A binder for this site on the phage portal protein of an Oscillospiraceae bacterium has two kinds of surface to match. The target's helices present greasy aliphatic and aromatic side chains, while nearby loops present amides and backbone groups that need hydrogen-bond partners once water is displaced.

Target sequence: MKLGITEVKLFYSNWAVRELTELCGGLQNIGRLFNNENGESLDTTTVYMNVIKLVRILANANIIKENSEIALGMREGEKKELIDEETMSNILDMSKASDYLLECLDVMGLASKFEVPDGVKLESADIDLEEIEAEKNP

Starting design, a three-helix minibinder of 73 residues: SVAFRLAILIFLIVNLYLARENKEESGLTEEEIDERLEDVAEELEELKKFVESEEEKEVYKKVEKFIKVMRSQ

Every structure and binding outcome here is computed rather than measured. Each candidate makes one or two replacements in the best binder so far, called the reference, and is compared with it.

## Candidate 1: Glu35Gln

Computationally, the binder carrying Glu35Gln binds comparably to the reference, so the starting design stays. Neither side chain at this helix 2 position contacts the target steadily, which probably explains why removing the charge matters little.

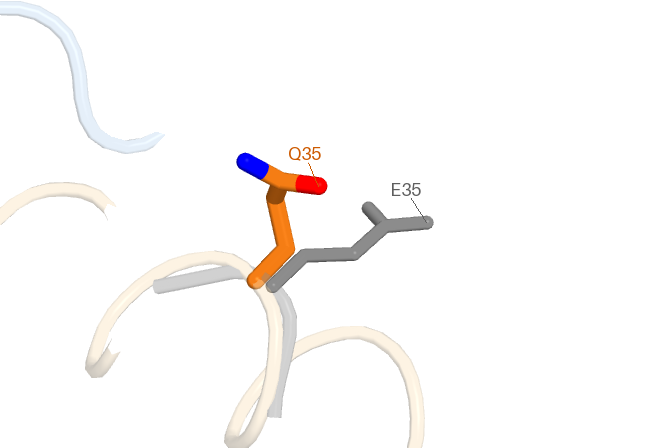
Glu35Gln, with the old side chain gray and the new one orange; target residues, blue in close-ups, are too distant to appear here. Each close-up shows one of several predicted models, with close polar atoms joined by dashes; the text goes by what most predictions agree on, which may be fewer bonds.

## Candidate 2: Glu55Ser

Glu55Ser leaves predicted target engagement about the same and is not kept. The binder shifts on the target, but neither glutamate nor serine finds a lasting partner from this spot on helix 3.

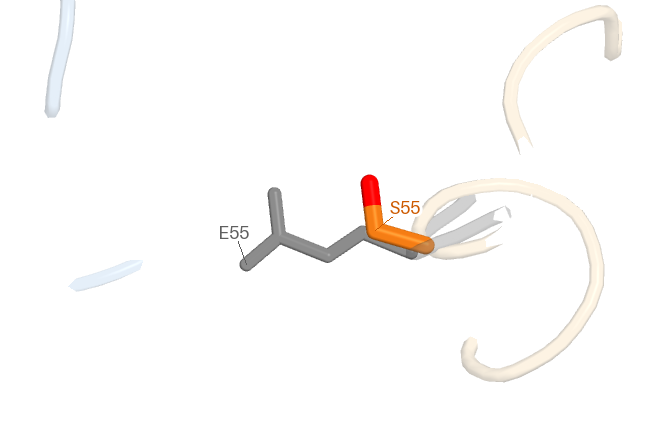
Glu55Ser, with the old binder overlaid on the new pose and no target residue near enough to draw.

## Candidate 3: Ala19Gln

For Ala19Gln, the computed result is tighter binding. Alanine on helix 1 has no stable contact, whereas glutamine hydrogen-bonds to the target's Asn29 and the backbone of its Gln28. A longer side chain ending in an amide plausibly suits this polar loop. The pose also shifts, and binder Ile13 and Tyr17 now meet target Phe114, so the gain may not be purely local. This becomes the reference.

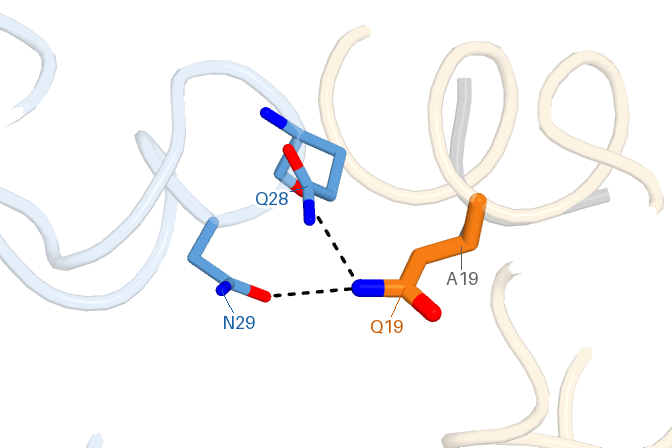
Ala19Gln beside target Gln28 and Asn29.

## Candidate 4: Val59Tyr and Lys61Phe

Introduced together into helix 3, Val59Tyr and Lys61Phe improve predicted binding. Valine only grazes target Leu102. Tyrosine rests against target Ser98 and Leu102 and hydrogen-bonds to the side chains and backbones of Ser98 and Asp99, its ring and hydroxyl matching a mixed surface. Binder position 61 just brushes target Ile127 before and after. Tyrosine has the more visible role, but neither replacement is tested alone, and both are carried forward.

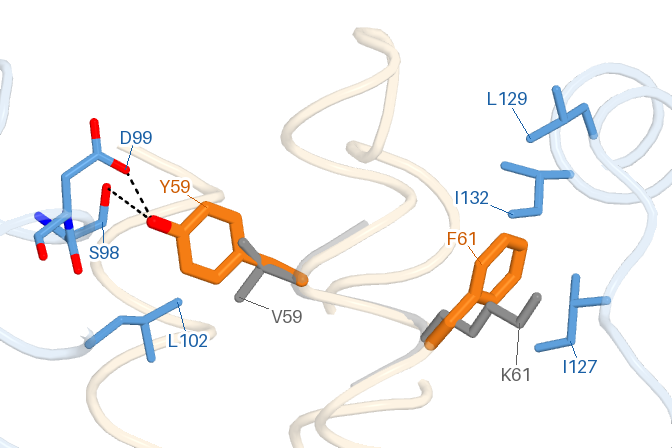
Val59Tyr and Lys61Phe with target Ser98, Asp99, Leu102 and Ile127.

## Candidate 5: Val69Tyr

Val69Tyr is predicted to be detrimental and is dropped. Valine on helix 3 lies against target Phe114, while tyrosine meets target Pro117 and Val120 instead. Binder Ile13 and Tyr17 also lose Phe114, although Ile10 gains it. The larger ring seems to disturb the hydrophobic cluster there.

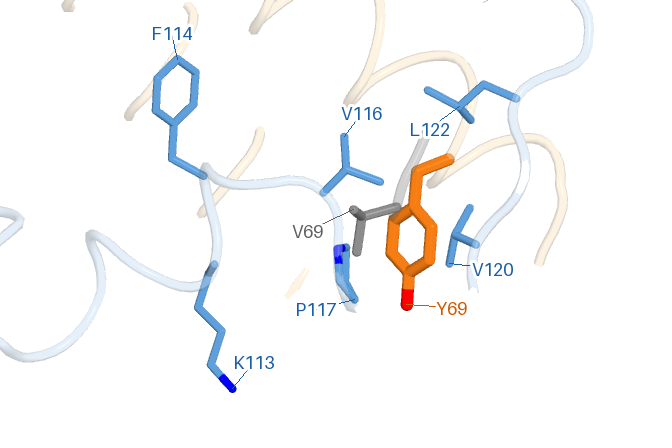
Val69Tyr near target Phe114, Pro117 and Val120.

## Candidate 6: Phe66Met

With Phe66Met in place, the modelled binder engages the target worse than the reference does. Both side chains reach target Phe114 from helix 3, but flexible methionine may fit it less well than a flat ring. Binder Asn15 and Tyr59 also lose some hydrogen bonding. Phenylalanine stays.

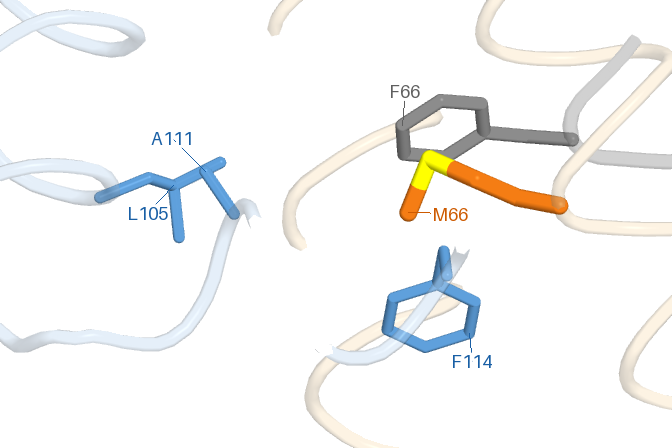
Phe66Met with target Leu105, Ala111 and Phe114.

## Candidate 7: Glu45Lys

The binder carrying Glu45Lys is computed to bind much like the reference. Glutamate on helix 2 sits near the like charge of target Glu135, and lysine merely skims target Leu129. Relieving that apparent repulsion brings no clear gain, perhaps because water already screens it. The replacement is not kept.

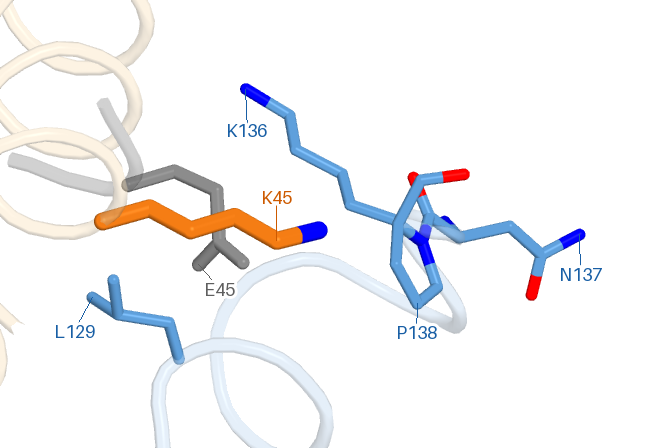
Glu45Lys near target Leu129 and Lys136.

## Candidate 8: Phe11Arg

The predicted effect of Phe11Arg is a large drop in target engagement. Phenylalanine on helix 1 nestles among target Ile30, Phe34, Leu54, Leu101, Leu105 and Met108. Burying a charge in such an oily pocket is costly, which is the likely cause. The arginine variant cannot be placed reliably on the target, so its contacts are unknown. It is discarded.

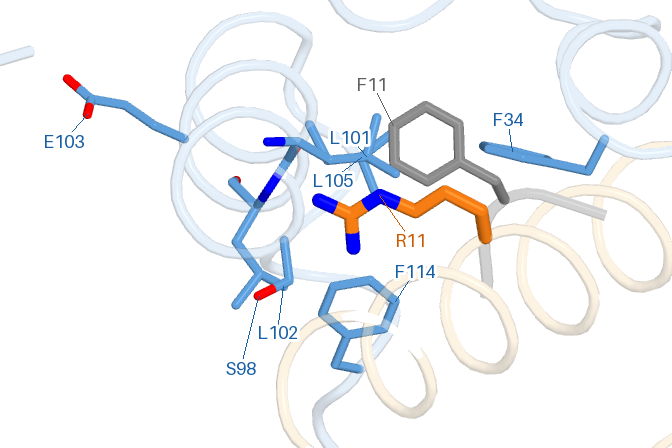
Phe11Arg with target Phe34, Leu101 and Leu105.

## Candidate 9: Ala7Ile

For Ala7Ile, the calculation gives weaker binding, and alanine stays. On helix 1, alanine fits against target Ser98 and Leu101. Isoleucine adds target Leu102, but binder Ile10 loses that same partner and binder Phe4 loses target Leu101. The extra bulk appears to displace its neighbours.

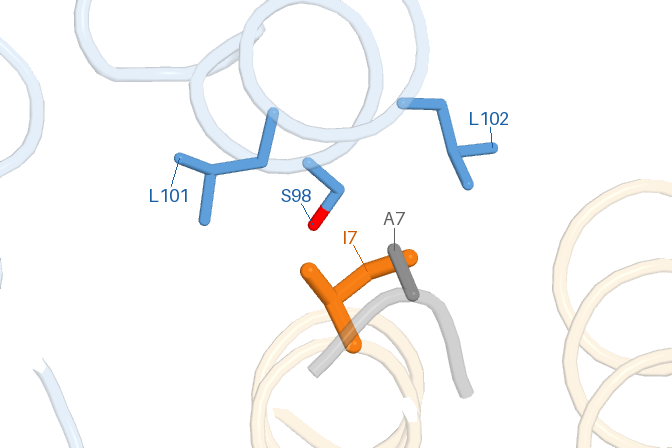
Ala7Ile beside target Ser98, Leu101 and Leu102.

## Candidate 10: Phe11Glu and Asn15Val

When introduced into helix 1, Phe11Glu and Asn15Val severely impair predicted binding. No trustworthy pose emerges. Glutamate offers a charge to the hydrophobic pocket, and valine cannot reproduce asparagine's hydrogen bonds to the backbone of target Ile30 and Gly31. Phe11Arg suggests that losing the ring could suffice, but the two effects cannot be separated. Neither replacement is kept.

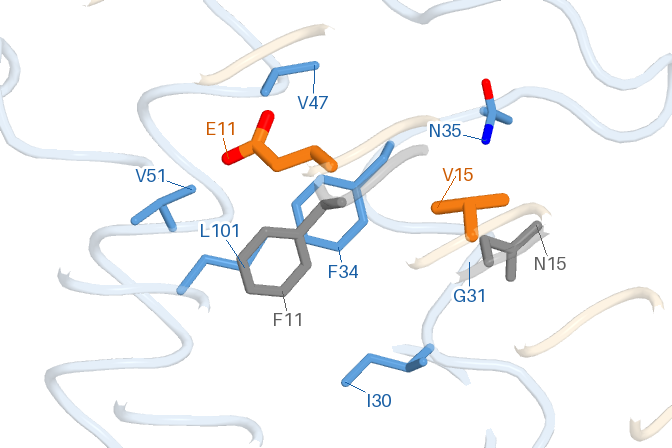
Phe11Glu and Asn15Val with target Ile30, Gly31, Phe34 and Leu101.

## Candidate 11: Asn15Ser

The computed verdict on Asn15Ser is that it is beneficial. Asparagine lies against target Ile30 and Gly31 and bonds to their backbone, whereas serine bonds to the backbone of Gln28 and Gly31. The short hydroxyl side chain may fit more easily where the target's loop enters a helix. Binder Phe66 also gains target Leu105. This is the new reference.

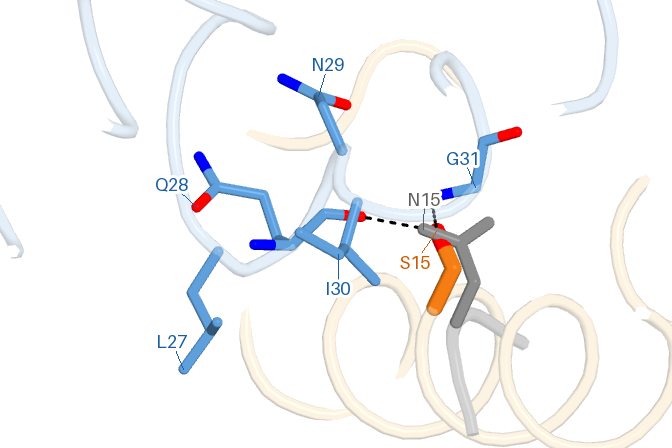
Asn15Ser beside target Leu27 through Gly31.

## Candidate 12: Glu45Lys

With Glu45Lys placed in the updated reference, the target is predicted to be engaged about as well as before. This time neither side chain holds a contact with it, consistent with a peripheral position. Glutamate stays.

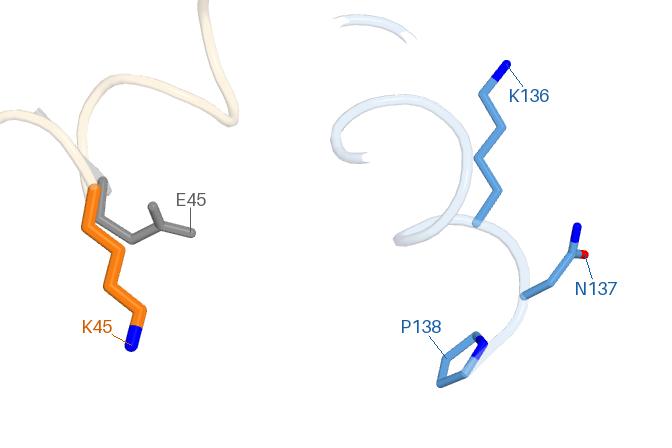
Glu45Lys near target Lys136, Asn137 and Pro138.

## Candidate 13: Leu12Val

Computationally, the Leu12Val binder compares unfavorably with the reference and is set aside. Leucine on helix 1 covers target Gly31 and Asn35, while valine hardly reaches Asn35. Both are hydrophobic, so the loss probably reflects length, or valine's poorer fit to a helix.

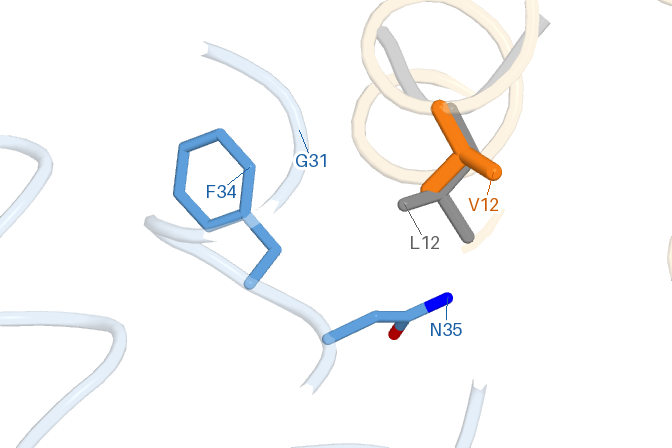
Leu12Val with target Gly31, Phe34 and Asn35.

## Candidate 14: Lys68Ala

Lys68Ala has little effect on predicted engagement and is not adopted. Alanine retains lysine's contact from helix 3 to target Leu122, suggesting that neither the charge nor the long chain is needed for it.

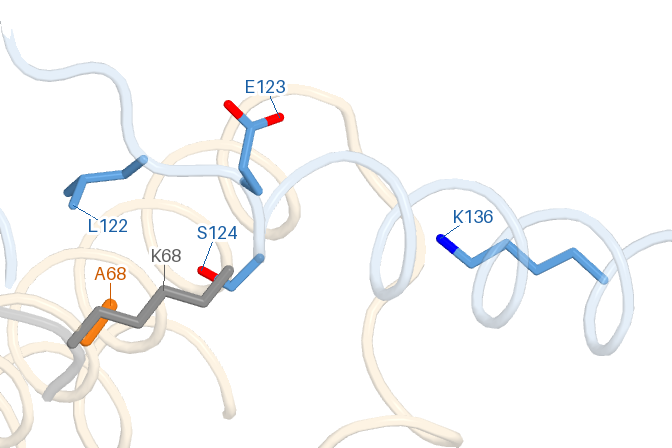
Lys68Ala near target Leu122, Glu123 and Ser124.

## Candidate 15: Ile8Val and Gln19Arg

For Ile8Val with Gln19Arg, both on helix 1, computed binding is far weaker. Valine still touches target Phe34, as isoleucine does. Arginine stays against target Gln28 but loses glutamine's hydrogen bonds to the loop and brings a positive charge close to target Arg32. Lost bonds and repulsion are a plausible explanation, though the smaller valine may contribute. Both replacements are dropped.

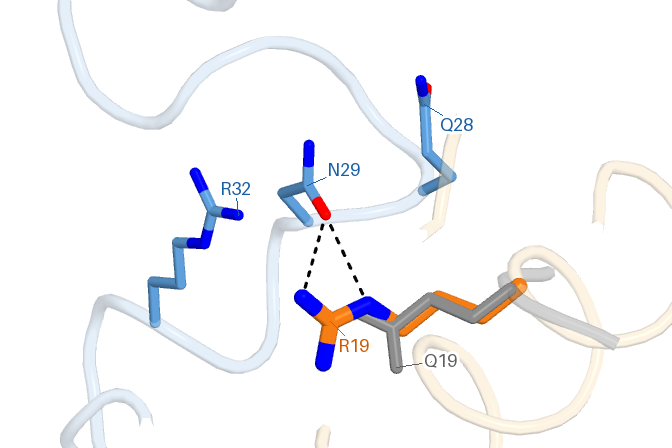
Gln19Arg with target Gln28, Asn29 and Arg32.

## Candidate 16: Glu42Lys

Introducing Glu42Lys has no appreciable effect on predicted binding. This helix 2 position forms no persistent contact with the target under either charge, and the reference stands.

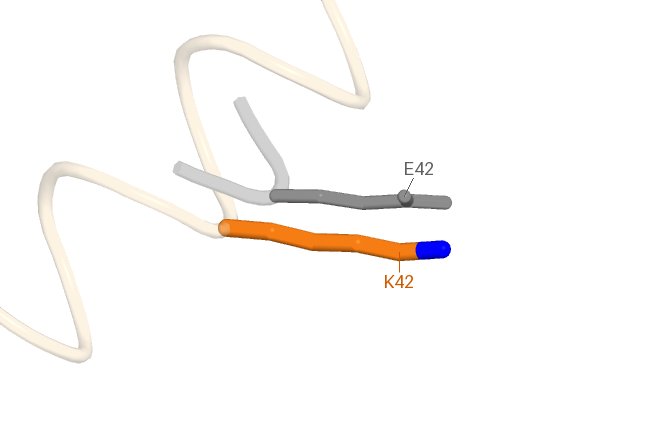
Glu42Lys, with no target residue close enough to show.

## Candidate 17: Ile10Leu and Glu42Lys

The pair Ile10Leu and Glu42Lys is predicted to be inconsequential and is not kept. Isoleucine on helix 1 only grazes target Leu102 and Leu105, while leucine settles against Leu105. Binder position 42 still lacks a partner. Gains may be offset elsewhere, since binder Phe66 loses target Leu105 and binder Phe11 loses target Met108.

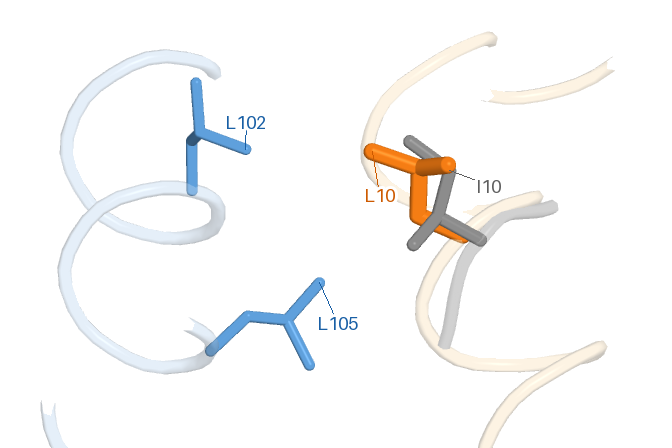
Ile10Leu beside target Leu102 and Leu105.

## Candidate 18: Arg5Ala and Ala7Leu

With Arg5Ala and Ala7Leu in helix 1, predicted engagement is worse than with the reference. Removing arginine gives up a faint contact with target Ser41. Leucine adds target Leu102 to alanine's partners, but binder Val14 and Leu18 lose target Leu105 and Leu110, respectively. This resembles the crowding inferred for Ala7Ile, although Arg5Ala may share the responsibility. Neither is kept.

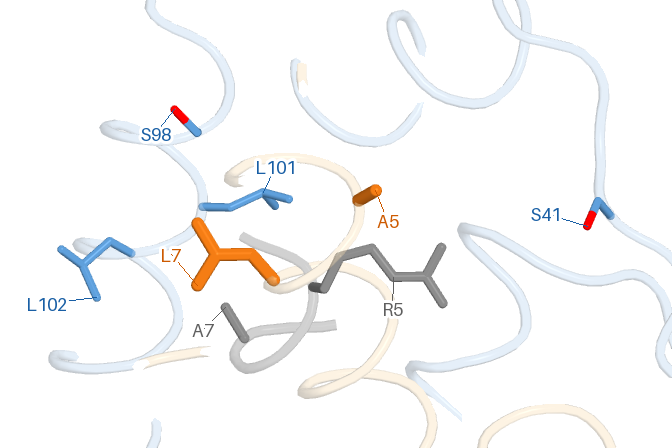
Arg5Ala and Ala7Leu with target Ser41, Ser98, Leu101 and Leu102.

## The final design and what the target wants

The best design is candidate 11, carrying Asn15Ser, Ala19Gln, Val59Tyr and Lys61Phe. It is predicted to bind far better than the starting design, and its interface is modelled with confidence.

Final sequence: SVAFRLAILIFLIVSLYLQRENKEESGLTEEEIDERLEDVAEELEELKKFVESEEEKEYYFKVEKFIKVMRSQ

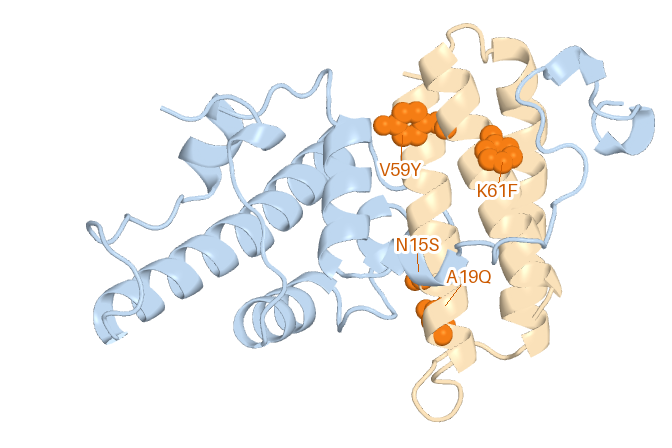
The final complex, with the target pale blue, the binder pale orange and side chains changed from the start as orange spheres.

The predictions favor a hydrophobic face on binder helix 1, with Phe11 in the target's pocket, a small Ala7 and a Leu12 long enough to reach target Asn35. Binder Phe4, Val14 and Leu18 extend this face, though they are never varied. Toward the target's Gln28 loop, the models prefer neutral hydrogen-bonding side chains: a short serine at binder position 15 and a longer glutamine at 19. On helix 3 they favor Phe66 and Val69 against target Phe114, along with the Tyr59 and Phe61 pair, whose tyrosine bonds to target Ser98 and Asp99.

The predictions argue against a charge at binder position 11, extra bulk at 7 or 69, valine at 12, methionine at 66 and, less certainly, arginine at 19. Changing the charge at binder positions 35, 42, 45, 55 or 68 makes little predicted difference.